# Editing a minibinder for a PadR-like regulator

A histidine sits in the middle of this site, on a helix that also presents an aspartate, a glycine, a leucine and a tyrosine. It belongs to our target, a PadR-like family transcriptional regulator from Thomasclavelia. A 74-residue minibinder meets this surface with its second and third helices.

Target sequence: MLNKNNLYKLEMLLLGILIKQDCYGYEITKLIKNYSNDLIVIKDGTMHLILYKLLDERFISCYDKVVARKVRVYYHIEPAGIDKFKSMVIDFDNMLKGINNITAIIHMNNKKDEKLSIIDNKFVFYNTPLR

Starting binder, our first lead: PSDEEFEELMEGMREAMEKVKEKLKAGEFKSEEDLYDALQDTIQSQVRKAEKMGFSQERVLELHRLFAELEDRF

Structure prediction before any mutation:
């Protein structure tokens, strides 16, 4: 069974949001939802768990800020967190390249002589770099 | 800090979350942000208590896991 931890890490997404700007937690969940076109929705409890782990690992820090007469906890990414994010993106990109290579090999084997195609549209053939 | 004190802290979390859940069911939150603020107040209050009492990082993680689990039941 595929779950979201097998395809991407929520830590990577949270760190990525904080690279752009310091945020309080409500903003983080809304930005992830908006940037993913509603495909990724994180519950507040899950987000707080991950933020606590990132704080403990010192990839982020937090501070209080008064906004509209309310004290809110804002999160800030630290240099170590930026380095962690970059590493996670590289690992994720490499995993995606590996997956794409596998699917491209499957499609290339079905289209060996360029005349063979899947008429029922079960596969999408494209000119791959594998030739 | 004792296991009994931690169990009291966890029970306090369950009670506070149940109150938030009842308010949600009654339609008493004006916005998603108001719900977020209530949830944030709940977890921060319990975490601050745990830290003041000297509970370990691993115990504080247990509080966060309980919080996430309770929210999943909303």
């Amino acid at each position: 069974m595929l779950n979201k931890n097998n395809l991407y890490k929520l830590e990577m997404l949270l760190l990525g949001i904080l690279i752009k700007q310091d945020c309080y937690g409500y903003e983080i969940t809304k930005l992830i939802k908006n940037y993913s076109n509603d495909l990724i929705v994180i519950k507040d409890g899950t987000m707080h768990l991950i933020l606590y782990k990132l704080l403990d690992e010192r990839f982020i820090s937090c501070y209080d800020k008064v906004v509209a007469r309310k004290v809110r906890v804002y999160y800030h990414i630290e240099p170590a967190g930026i380095d962690k994010f970059k590493s996670m993106v590289i690992d994720f990109d490499n995993m995606l390249k590996g997956i794409n290579n596998i699917t491209a090999i499957i499609h290339m084997n079905n289209k060996k002589d360029e005349k063979l195609s899947i008429i029922d549209n079960k596969f999408v053939f494209y000119n791959t770099p594998l030739r | 800090p004792s296991d009994e004190e931690f169990e009291e802290l966890m029970e306090g979390m369950r009670e506070a979350m149940e109150k938030v859940k009842e308010k949600l069911k009654a339609g008493e939150f004006k916005s998603e942000e108001d719900l977020y603020d209530a949830l944030q107040d709940t977890i921060q209050s319990q975490v601050r208590k745990a830290e003041k009492m000297g509970f370990s990082q691993e115990r504080v993680l247990e509080l966060h896991r309980l919080f996430a689990e309770l929210e999943d039941r909303f």

Every structure and binding outcome here comes from computation, not experiment. Each round edits the binder and compares the result with the current lead.

## Round 1: E32W

Problem: Binder E32, on helix 2, rests against target Y26 and forms a salt bridge with target K30. Is E32W bad news for binding?

Solution: Yes, predicted binding is far worse. The tryptophan still touches Y26 but cannot pair with K30, and binder L39, I43 and E71 lose contacts too. Its bulk may unsettle the wider interface.

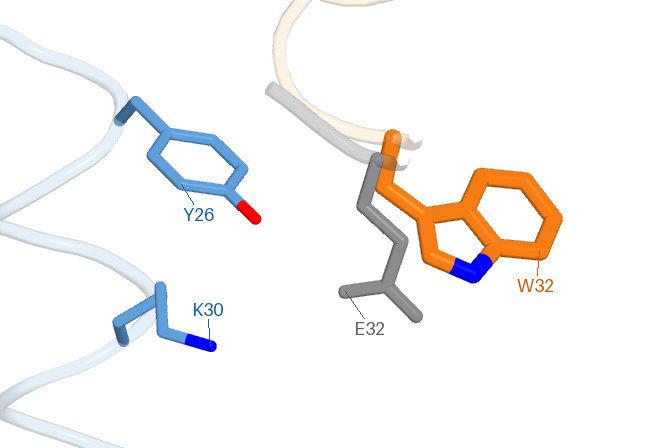
E32W beside target Y26 and K30, with the old side chain gray, the new one orange and target residues blue. Throughout, dashed lines are the polar contacts of just the one model drawn; the text follows the consensus of the predictions, so the two can differ.

## Round 2: H64Q

Problem: Binder H64, on helix 3, lies against target H48, L49 and Y52. Would H64Q make a stronger or a weaker candidate?

Solution: Weaker, the prediction says. Glutamine keeps L49 and Y52 and hydrogen-bonds to H48, but binder Y36 stops nestling against that histidine. A flat ring probably fills this spot better than a flexible amide.

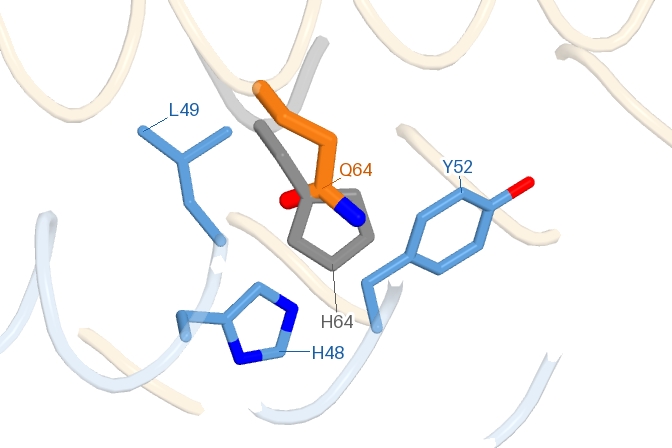
H64Q with target H48, L49 and Y52.

## Round 3: Q57S/H64Y

Problem: On helix 3, binder Q57 touches target Y52 and hydrogen-bonds to target D56, while binder H64 meets target H48, L49 and Y52. Assess whether Q57S/H64Y damages binding.

Solution: It doesn't; predicted binding improves, and this becomes the current lead. Serine keeps Y52 but drops the D56 bond. Tyrosine keeps the histidine's partners, and binder Y36 gains a hydrogen bond to H48. The larger ring may help, though either edit could be responsible.

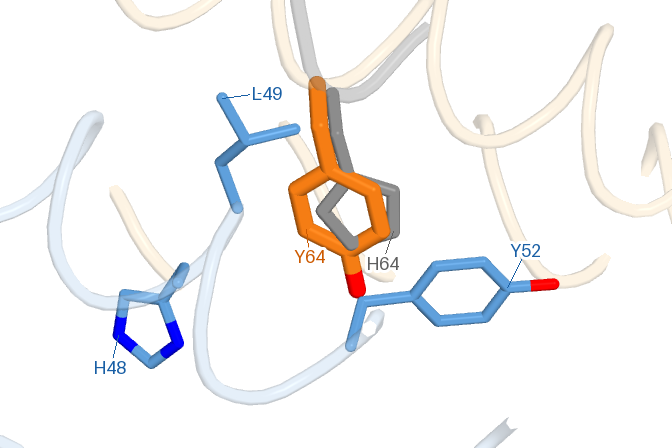
H64Y with target H48, L49 and Y52.

## Round 4: Y36L/L39V

Problem: On helix 2, binder Y36 spans target Y24, G25, Y26, D44 and H48, and binder L39 just grazes target D44. Good or bad for binding: Y36L/L39V?

Solution: Very bad, by prediction. Leucine reaches only Y26, valine finds no steady partner, and binder E32 and E33 lose contacts. Removing the broad ring is the likelier culprit, since L39 was doing little.

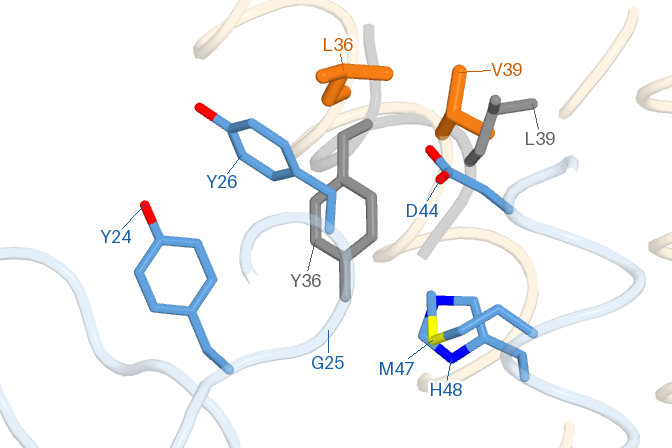
Y36L/L39V with target Y24, G25, Y26, D44, M47 and H48.

## Round 5: Y36F/D37A/L39F

Problem: Binder Y36 hydrogen-bonds to target H48, binder D37 forms salt bridges with target K70 and R72, and binder L39 brushes target D44. Does Y36F/D37A/L39F impair binding?

Solution: Yes, modelled binding is impaired. F36 keeps much of the packing and F39 leans on D44, but the hydrogen bond and D37's salt bridges vanish. Those polar losses plausibly outweigh the added greasy surface.

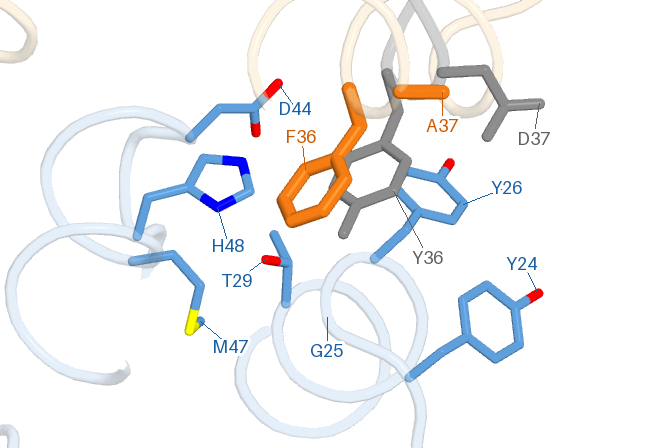
Y36F/D37A with target Y24, G25, Y26, D44, M47 and H48.

## Round 6: E33D/Q40N

Problem: On helix 2, binder E33 engages target Y24, Y26 and R72, and binder Q40 hydrogen-bonds to target H48. Is shortening both, with E33D/Q40N, bad news?

Solution: Yes, predicted binding falls sharply. D33 keeps its polar links, but N40 hardly reaches H48. Binder Y36 also loses its H48 bond, and binder E32 its bridge to target K30. Reach seems to matter, though the blame can't be divided.

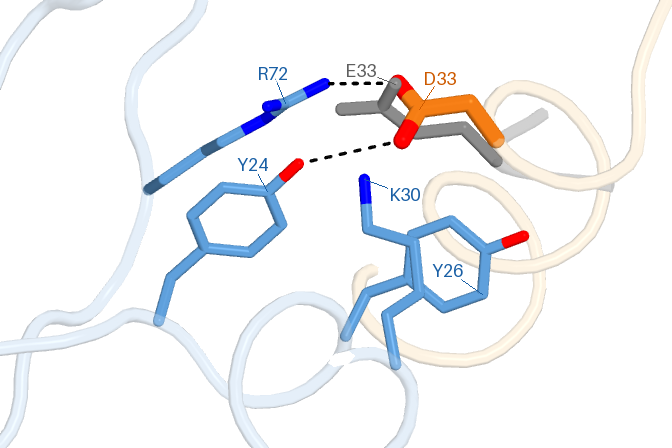
E33D with target Y24, Y26, K30 and R72.

## Round 7: Q40E

Problem: Binder Q40 offers its amide to target H48 in a hydrogen bond. Would Q40E, similar in length but charged, be a stronger or a weaker candidate?

Solution: Stronger, it seems from the model, so E40 joins the current lead. Glutamate rests against H48, and binder L39 and F67 settle against target D44 and H48 respectively. Both binder 40 and Y36 lose their H48 hydrogen bonds, so the contacts don't fully explain the gain. An acid may simply suit a neighboring histidine.

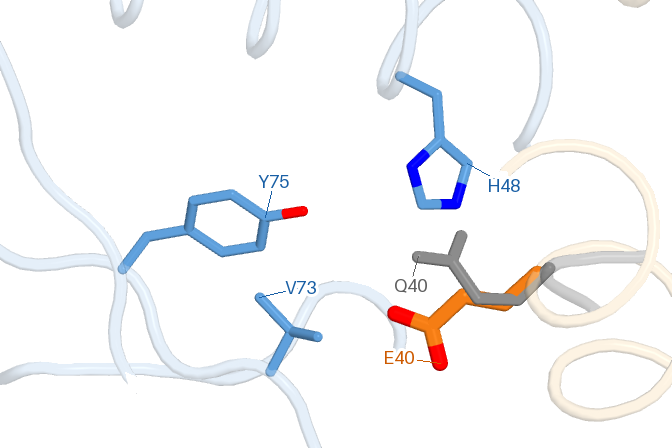
Q40E with target H48, V73 and Y75.

## Round 8: V60I/F67Q

Problem: On helix 3, binder V60 touches target Y52, and binder F67 covers target G45 and H48. Assess whether V60I/F67Q damages binding.

Solution: It doesn't; predicted binding is about the same, and the lead stays. Isoleucine keeps Y52, while glutamine trades the ring's packing for a hydrogen bond to H48, perhaps an even exchange.

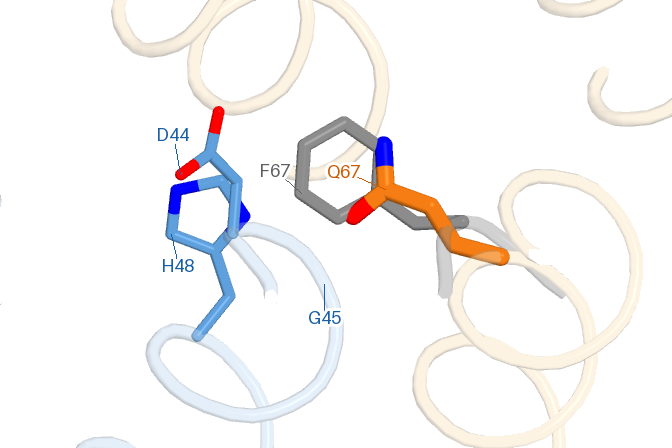
F67Q with target D44, G45 and H48.

## Round 9: Y36F/V60L/R65Q

Problem: Binder Y36 now hydrogen-bonds to the backbone of target G25. Binder V60 touches target Y52, and binder R65 lies against target L49, near the like-charged target K53. Good or bad: Y36F/V60L/R65Q?

Solution: Bad for predicted binding. L60 and Q65 keep their packing partners, and the charge repulsion is gone. But F36 loses the backbone bond and its contacts with target Y24 and H48, making it the natural suspect.

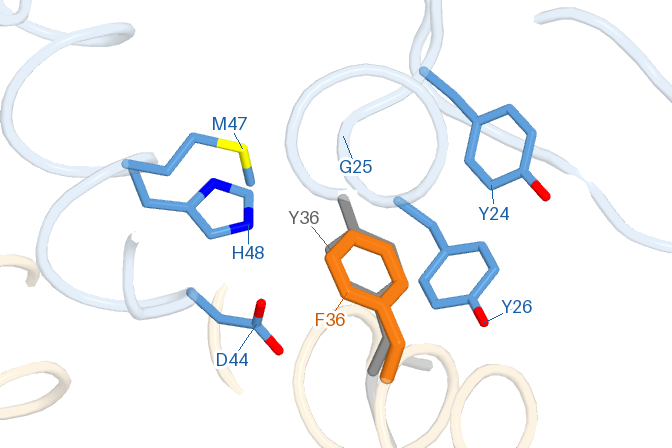
Y36F with target Y24, G25, Y26, D44, M47 and H48.

## Round 10: Y36F

Problem: Binder Y36 touches target Y24, G25, Y26, D44 and H48, and bonds to the G25 backbone. Does Y36F alone impair binding?

Solution: Yes, computed binding is impaired. The ring picks up target M47 but again loses Y24, H48 and the hydrogen bond. Only the hydroxyl has been removed, which suggests that it both bonds to the target and positions the ring.

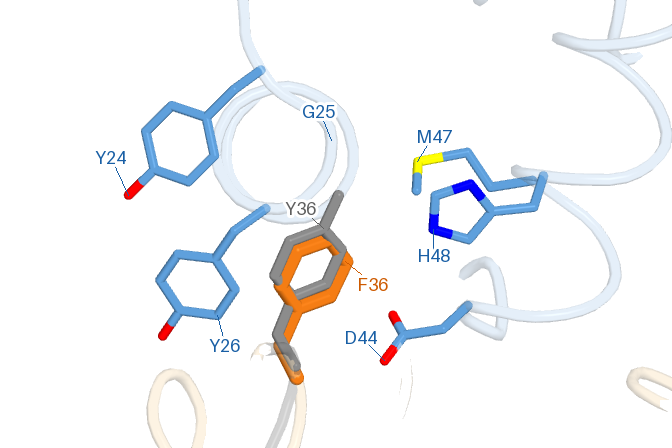
Y36F with target Y24, G25, Y26, D44, M47 and H48.

## Round 11: Y36L/L39I

Problem: Binder Y36 stretches from target Y24 to H48, and binder L39 rests against target D44. Is Y36L/L39I bad news?

Solution: Yes, predicted binding is far worse. As in round 4, leucine touches only target Y26, and position 39 loses hold. Binder D37 gains contact with Y26 while binder E32 and E33 lose it, hinting that helix 2 shifts without the ring.

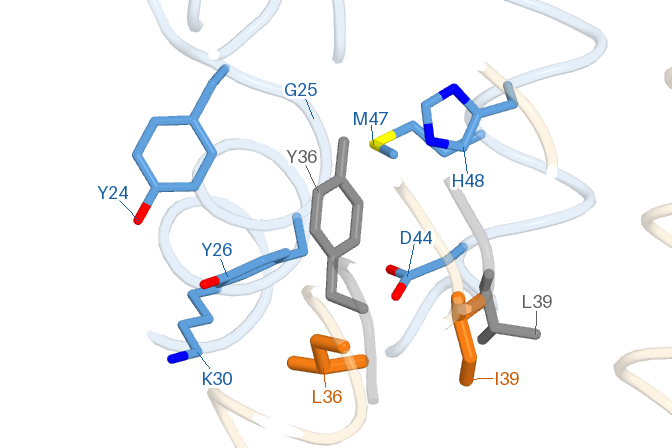
Y36L/L39I with target Y24, G25, Y26, K30, D44, M47 and H48.

## Round 12: E32R/Y64H/E71D

Problem: Binder E32 pairs with target K30, and binder Y64 meets target H48, L49 and Y52. Binder E71, on helix 3, bonds to the backbone of target D44 and G45, close to D44's like charge. Would E32R/Y64H/E71D be stronger or weaker?

Solution: Neither; it is predicted to be about equivalent, and the lead stays. R32 keeps target Y26 and bridges to D44 instead, H64 keeps the same partners, and D71 retains the backbone bonds. The K30 bridge looks replaceable, although gains and losses may be cancelling.

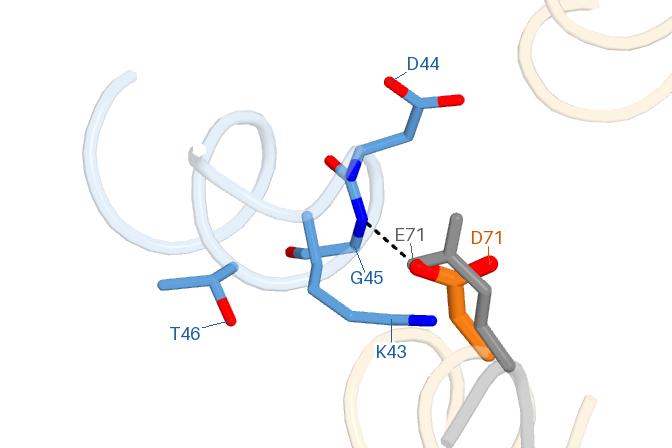
E71D with target K43, D44, G45 and T46.

## Round 13: D41E/F67M

Problem: Binder D41, on helix 2, has no lasting target contact, while binder F67 covers target G45 and H48. Assess whether D41E/F67M damages binding.

Solution: It doesn't; modelled binding holds steady, and the lead is unchanged. E41 stays out of contact, and methionine covers the same residues as the ring. Position 67 apparently need not be aromatic.

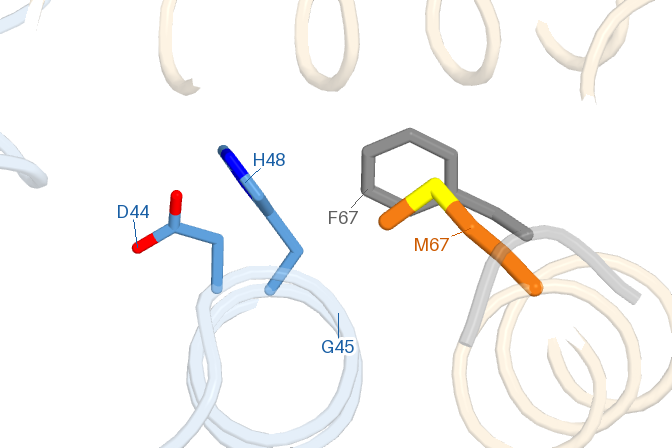
F67M with target D44, G45 and H48.

## Round 14: D37Y/Y64V/R65M

Problem: Binder D37 touches target K70 and bridges to target R72. Binder Y64 meets target H48, L49 and Y52, and binder R65 touches L49. Good or bad: D37Y/Y64V/R65M?

Solution: Bad, according to the prediction. Y37 swaps the salt bridge for packing and a hydrogen bond with R72, V64 falls short of H48, and M65 scarcely meets L49. Any of these could contribute.

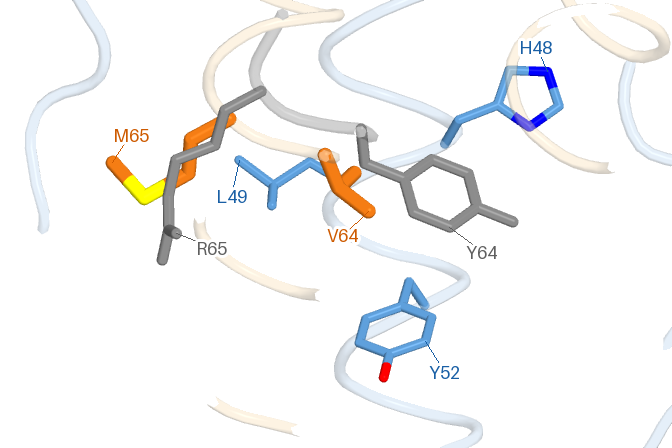
Y64V/R65M with target H48, L49 and Y52.

## Round 15: L39K/V60L/E71D

Problem: Binder L39 and E71 both lie against target D44, with E71 bonding to the backbone there and at target G45. Binder V60 touches target Y52. Does L39K/V60L/E71D impair binding?

Solution: No, it improves predicted binding and becomes the current lead. K39 adds a salt bridge to D44, L60 keeps Y52, and D71 keeps the backbone bonds while moving against G45. Binder Y36 regains its bond to target H48. The new charge pair is an appealing explanation, but no variant isolates it.

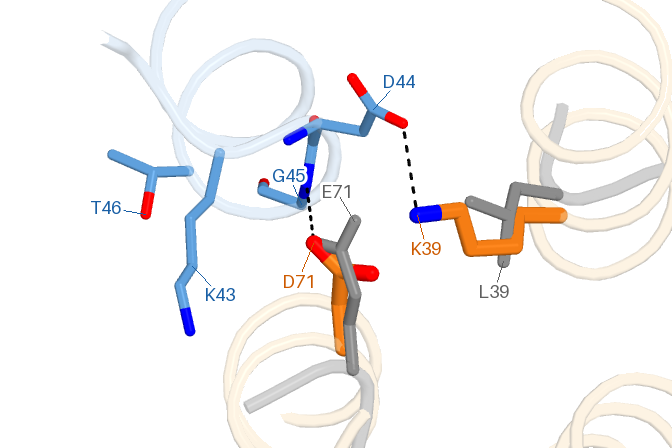
L39K/E71D with target K43, D44, G45 and T46.

## Round 16: Y64F

Problem: Binder Y64 sits against target H48, L49 and Y52. Is removing its hydroxyl, with Y64F, bad news?

Solution: No, it is predicted to be neither good nor bad, so the lead keeps Y64. Phenylalanine touches the same residues. Unlike at binder position 36, the ring alone seems enough.

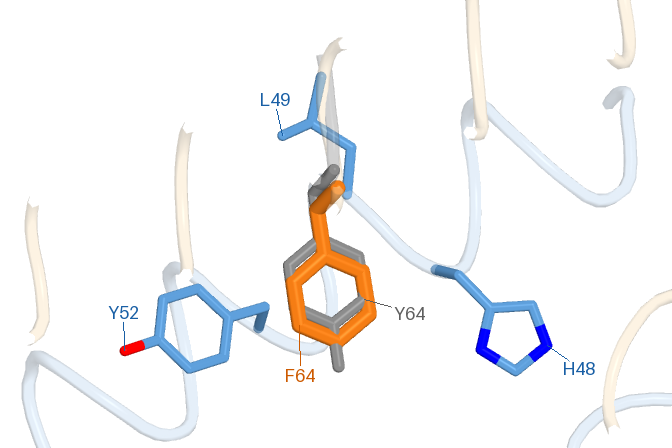
Y64F with target H48, L49 and Y52.

## The final design

The best design comes from round 15 and carries L39K/Q40E/Q57S/V60L/H64Y/E71D. It is predicted to bind far better than the start, with a confidently modelled interface.

Final sequence: PSDEEFEELMEGMREAMEKVKEKLKAGEFKSEEDLYDAKEDTIQSQVRKAEKMGFSSERLLELYRLFAELDDRF

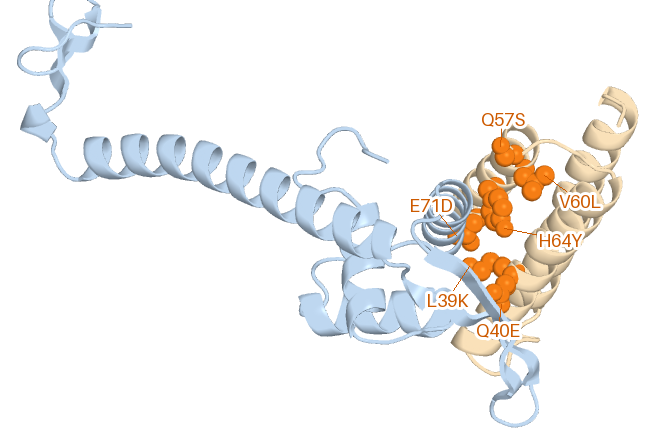
The final complex, with the target pale blue, the binder pale orange and side chains that differ from the start as orange spheres.

## What this target wants

The predictions favor two aromatic anchors around target H48. Binder position 36 wants tyrosine, with a ring to span target G25, Y26, D44 and H48 and a hydroxyl to hydrogen-bond. Position 64 wants a ring against target H48, L49 and Y52, with tyrosine and phenylalanine doing about equally well.

Around these, the favored design puts glutamate at binder 40 beside target H48, and acids at 32, 33 and 37 facing target K30, K70 and R72. Lysine at 39 pairs with target D44, an acid at 71 holds the backbone of target D44 and G45, and leucines at 60 and 61 meet target Y52. Position 67 appears more forgiving.

The predictions argue against tryptophan at binder 32, phenylalanine or leucine at 36, glutamine at 64, and shortening 33 and 40 together. Designs that lose the acid at 37 or put valine at 64 also fare worse in the models, though those edits never appear alone.